# Side-chain recognition between a minibinder and an anti-sigma-factor antagonist

The target was an anti-sigma-factor antagonist from Gammaproteobacteria.

Target sequence: MANIFYISLPERFDFYHHKKFTNDYQKAFLEEDIKHLVLDFSRVLYIDSSALGMMVLLHRKALERQISTAIRGLHGQAEEIINIANMGRLYLVERDV

Starting minibinder sequence: HIKEALEAILEFHEAKDRALDEVEGSILSPAGAQILRDLLEIQMVIVRLALDHVEEVSPREVRFLARDGANHLEMIIRRVMEDEARQ

All structures and outcomes described here were computed predictions, not measurements.

## Polar contacts of the second and third helices

The first step was Q43A, in the binder's second helix. Here the mutation lowered predicted binding. Q43 had formed a hydrogen bond with target S50, and the alanine variant could not be placed reliably on the target. A methyl group cannot pair with a serine hydroxyl as an amide can, which probably explained the loss. The starting design remained the parent sequence, the best so far and the basis for the next mutation.

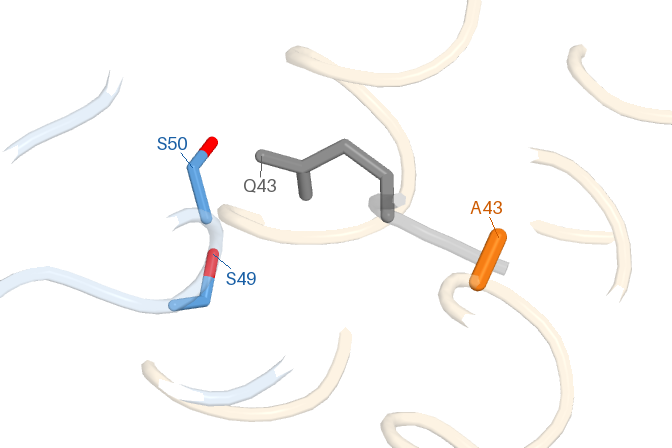
Q43A beside target S49 and S50, with the old side chain in gray, the new one in orange and target residues in blue. Each close-up shows one of several predicted models, with close polar atoms joined by dashes; the text follows the consensus of the predictions, so the two can differ.

As a result of R60E, in the third helix, predicted affinity decreased. Binder R60 had made a salt bridge with target E80 and rested against target I84. Glutamate gave no dependable model of the complex, plausibly because it turned an attraction between opposite charges into a repulsion. Arginine was retained.

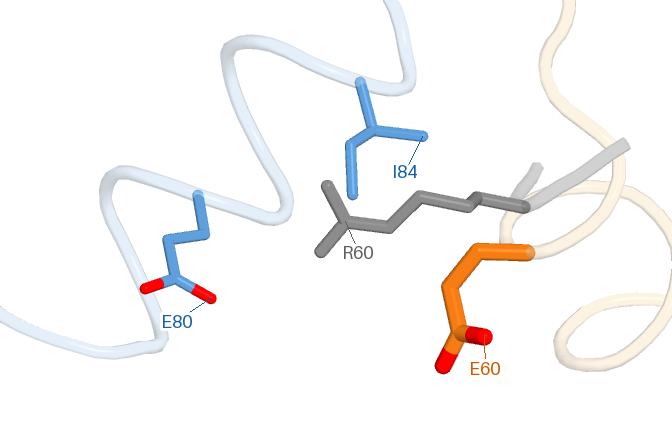
R60E, overlaid on the parent pose, with target E80 and I84.

The D68F variant, also altered in the third helix, was predicted to bind the target worse. Binder D68 had sat near the like charge of target D48, but had also accepted hydrogen bonds from the backbone and side chain of target S49. With phenylalanine, no convincing binding mode emerged. Those bonds apparently mattered more than relief from repulsion, and aspartate stayed.

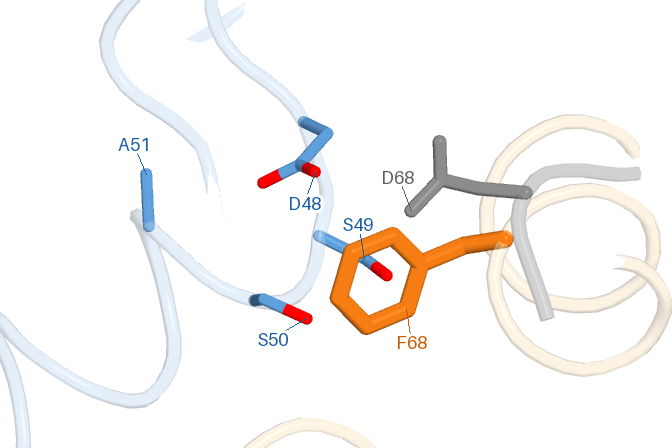
D68F, overlaid on the parent pose, with target D48, S49, S50 and A51.

## The target helix around G53

The next step combined I42T and V45A in the second helix. This variant was predicted to be a far better binder than the parent sequence. Binder I42 had touched target F15, H18, S50, G53 and M54, whereas threonine kept only S50, G53 and M54. At binder position 45, alanine preserved valine's contacts with target V56 and L57 but no longer reached G53.

Elsewhere, binder D38 gained contact with target F15, and binder L49 with target V56 and L90, while binder H53 lost its hydrogen bond to target R89. Glycine allows another helix to approach closely, so smaller side chains opposite target G53 may have let the binder settle along its length. Neither mutation was tested alone, and both entered the parent sequence.

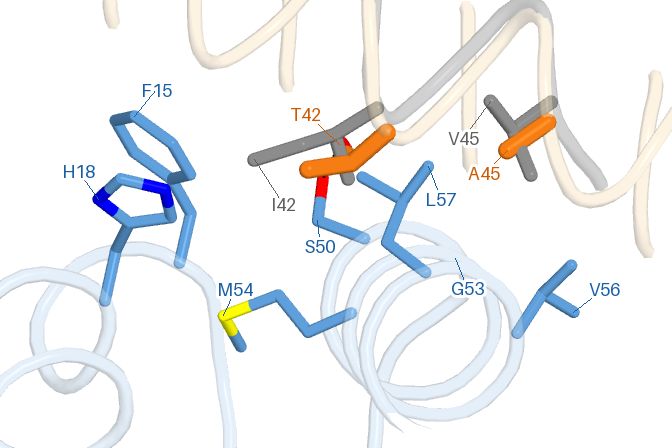
I42T and V45A with target F15, H18, S50, G53, M54, V56 and L57.

## The target surface from I84 to L90

Against the target, E56Y made for a far worse binder in the predictions. Binder E56, in the loop between the second and third helices, had formed a salt bridge with target R89. Tyrosine still lay against that arginine but offered no opposing charge. The binder also shifted, and its R60 lost the salt bridge to target E80, suggesting that the loop's charge pair helped to position its neighbors. Glutamate was kept.

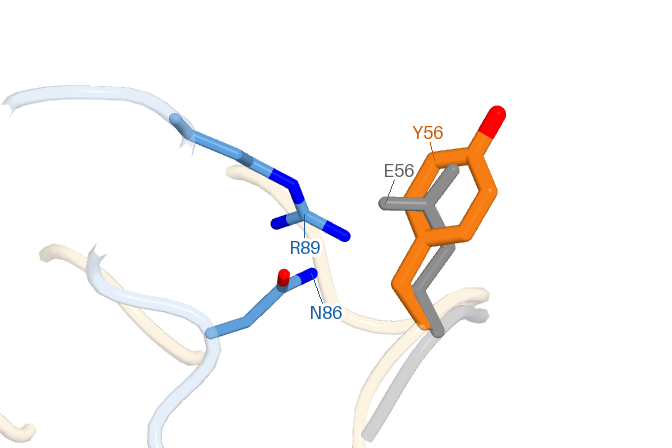
E56Y with target N86 and R89.

The following step introduced E61D in the third helix. Here the mutation sharply lowered predicted binding. Binder E61 had lain against target I84 and A85, and the variant's placement became uncertain. Because aspartate keeps the charge but is one methylene shorter, reach seemed to be the important property. The parent sequence stood.

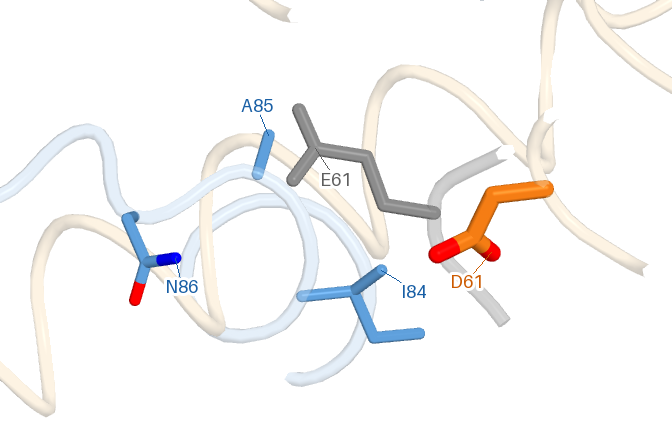
E61D, overlaid on the parent pose, with target I84, A85 and N86.

As a result of L49K, in the second helix, computed affinity decreased greatly. Binder L49 had nestled against target V56 and L90, whereas the lysine variant had no well-defined bound position. Burying a charge against these hydrocarbon side chains was probably too costly, and leucine remained.

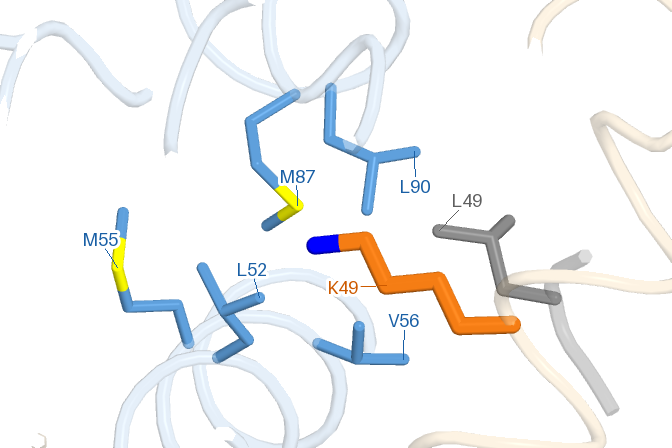
L49K, overlaid on the parent pose, with target L52, M55, V56, M87 and L90.

## The start of the target helix at S49

The D68M variant was predicted to bind the target far worse. Methionine still touched target D48 and S49 and removed the like-charge pairing, but it gave up the hydrogen bonds to S49. Contacts also disappeared between binder D38 and target F15, binder L49 and target V56, and binder E61 and target A85. Together with D68F, this suggested that hydrogen bonding at position 68 held the wider interface in register. Aspartate was again retained.

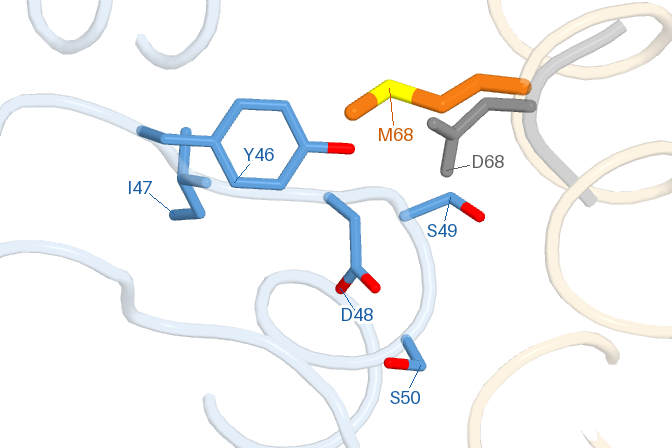
D68M with target Y46, I47, D48, S49 and S50.

## The nonpolar face of target L52, V56 and L57

The E41F variant, changed in the second helix, was modelled as a far worse binder than the parent sequence. Binder E41 had leaned on target L57, and phenylalanine yielded no trustworthy complex. A leucine neighbor might ordinarily suit an aromatic ring, so that contact alone did not explain the result. The mutation was dropped.

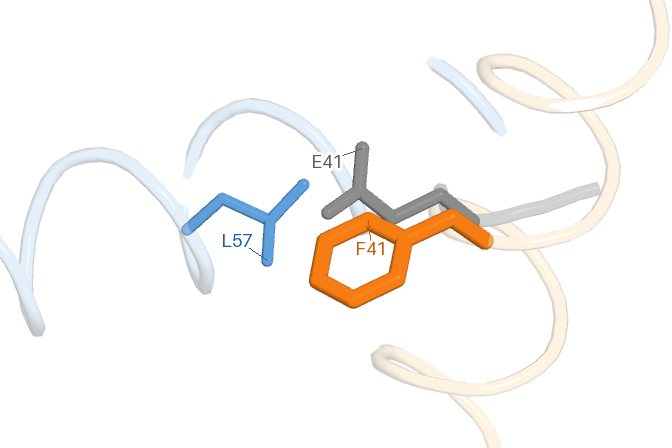
E41F, overlaid on the parent pose, with target L57.

The variant carrying E41W and A45N, set against the parent sequence, was a much weaker predicted binder. Binder E41 had touched target L57, and binder A45 had touched V56 and L57, but the new contacts could not be assigned reliably. The bulky indole, the polar amide or both may have disturbed this close approach. Neither mutation was carried forward.

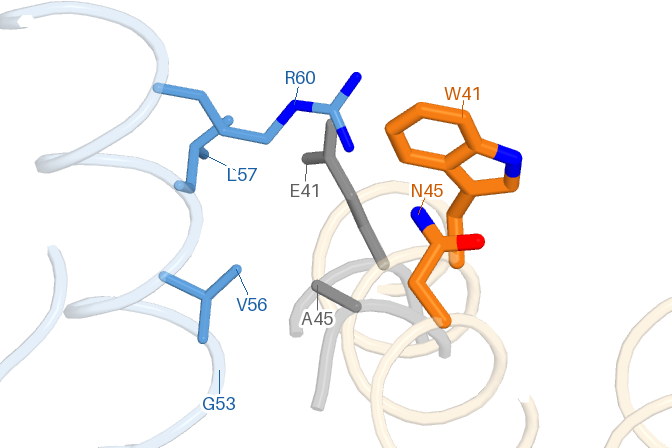
E41W and A45N with target G53, V56, L57 and R60.

A45Q on its own made for a far worse binder by prediction. Alanine's methyl group had fitted against target V56 and L57, whereas glutamine left the binding mode unresolved. A long, polar side chain probably found neither room nor a partner there, a reading consistent with the valine and asparagine variants. Alanine stayed.

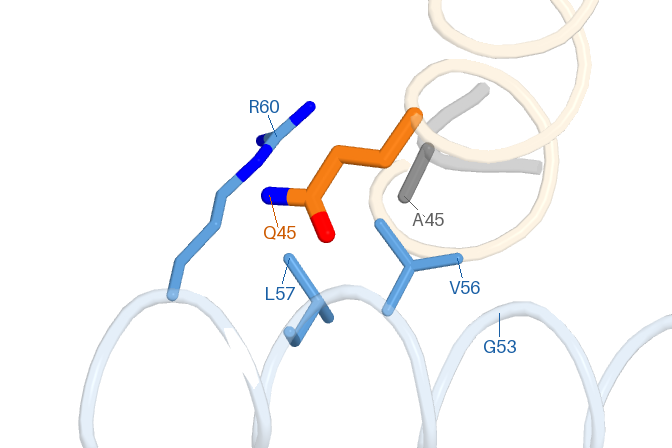
A45Q, overlaid on the parent pose, with target G53, V56, L57 and R60.

The next step was L49F. Here the mutation lowered predicted binding by a wide margin. Phenylalanine touched target V56 and L90 just as leucine had, so the contacts did not account for the decline. Taken with L49K, the result suggested that the site preferred leucine's size and shape as well as its nonpolar character. The parent sequence was unchanged.

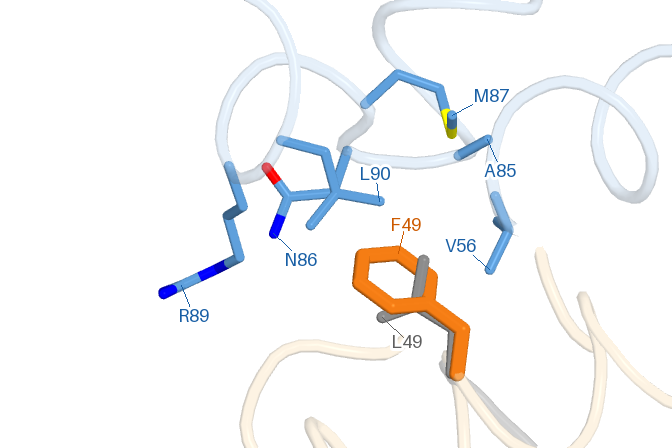
L49F with target V56, A85, N86, M87, R89 and L90.

As a result of F64I and G69Q together, in the third helix, predicted affinity decreased steeply. Binder F64 had spanned target D48, S49, L52 and I81, while binder G69 had only grazed S49. The variant could not be seated with confidence. Isoleucine may have underfilled the ring's space, or glutamine may have crowded the interface, but the effects were not separated. Both mutations were discarded.

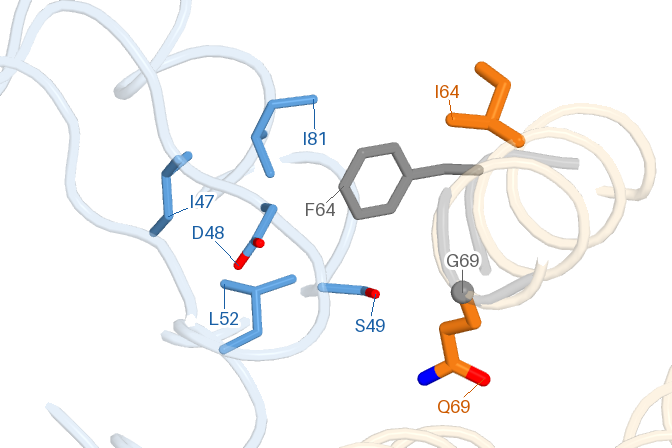
F64I and G69Q, overlaid on the parent pose, with target I47, D48, S49, L52 and I81.

## The third helix beside target F15, Y16 and D48

The I76A variant was predicted to bind the target better. Binder I76 had rested on target F15, whereas alanine made no persistent contact with the target. Losing a contact did not explain the gain, although alanine's strong preference for helices might have contributed. The variant became the parent sequence.

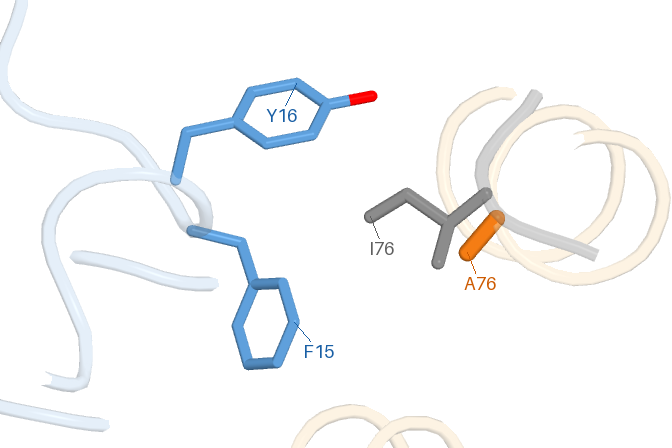
I76A with target F15 and Y16.

The H72V variant was computed to be a better binder than this new parent sequence. Binder H72 had touched target D48 and formed a hydrogen bond with it. Valine kept the contact without the bond, and a hydrogen bond appeared between binder T42 and target S50. The more compact side chain may have allowed a better fit nearby. H72V was carried forward.

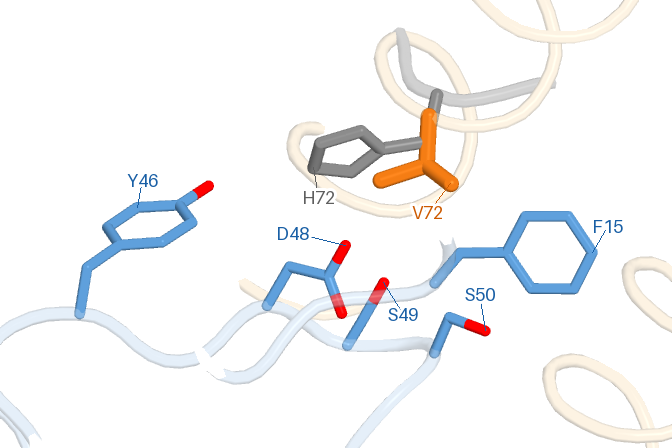
H72V with target F15, Y46, D48, S49 and S50.

The A76L variant, set against the parent sequence, was a roughly equivalent binder in the predictions. Alanine had only brushed target Y16, while leucine lay against both F15 and Y16. However, binder I35 lost contact with target F15, and binder T42 lost its hydrogen bond to target S50. The gains and losses may have cancelled, and alanine was kept.

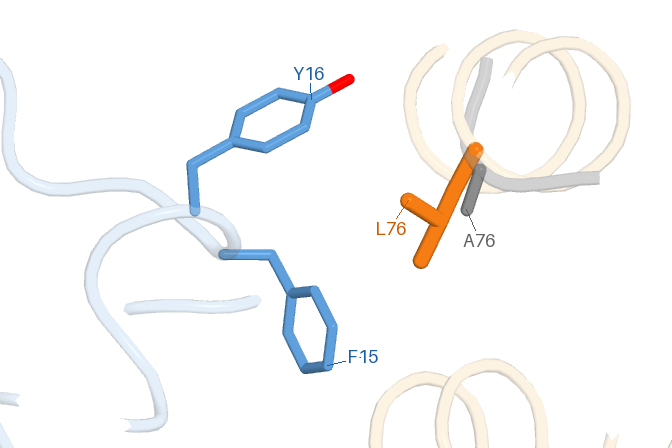
A76L with target F15 and Y16.

## The interface as a whole

The best design carried I42T, V45A, H72V and I76A. It was predicted to bind far better than the starting design, and its interface was modelled with confidence.

Final sequence: HIKEALEAILEFHEAKDRALDEVEGSILSPAGAQILRDLLETQMAIVRLALDHVEEVSPREVRFLARDGANVLEMAIRRVMEDEARQ

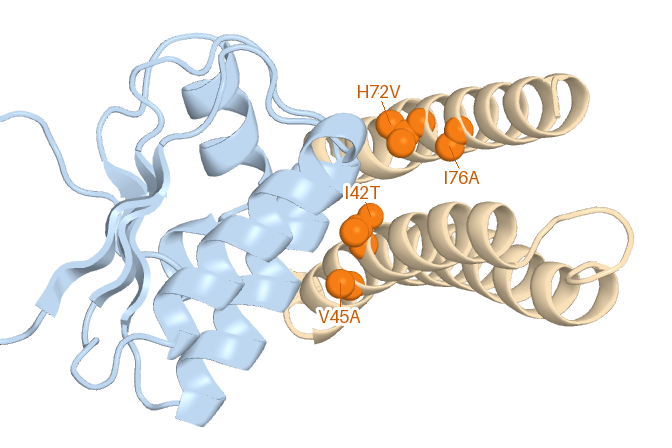
The final complex, with the target in pale blue, the binder in pale orange and side chains that differ from the start as orange spheres.

The predictions favored a second helix with small side chains facing the target helix around G53: threonine at binder position 42 together with alanine at 45. On either side, binder I35, D38 and L39 covered target F15, and leucine at binder position 49 met target V56 and L90. From the third helix, the ring of binder F64 bridged target L52 and I81, and glutamate at binder position 61 reached target I84 and A85.

The favored polar groups were binder Q43 and D68, both hydrogen-bonded to target S49 in the final model, and binder E56 and R60, paired with target R89 and E80 respectively. Valine was preferred to histidine at binder position 72, and neither larger residue tried at 76 improved on alanine.

The predictions disfavored aromatic rings at binder positions 41 and 49, lysine at 49, a larger polar residue at 45, a shortened side chain at 61, and the combination of F64I with G69Q. They also argued against giving up the hydrogen bonds at 43 and 68 or the complementary charges at 56 and 60.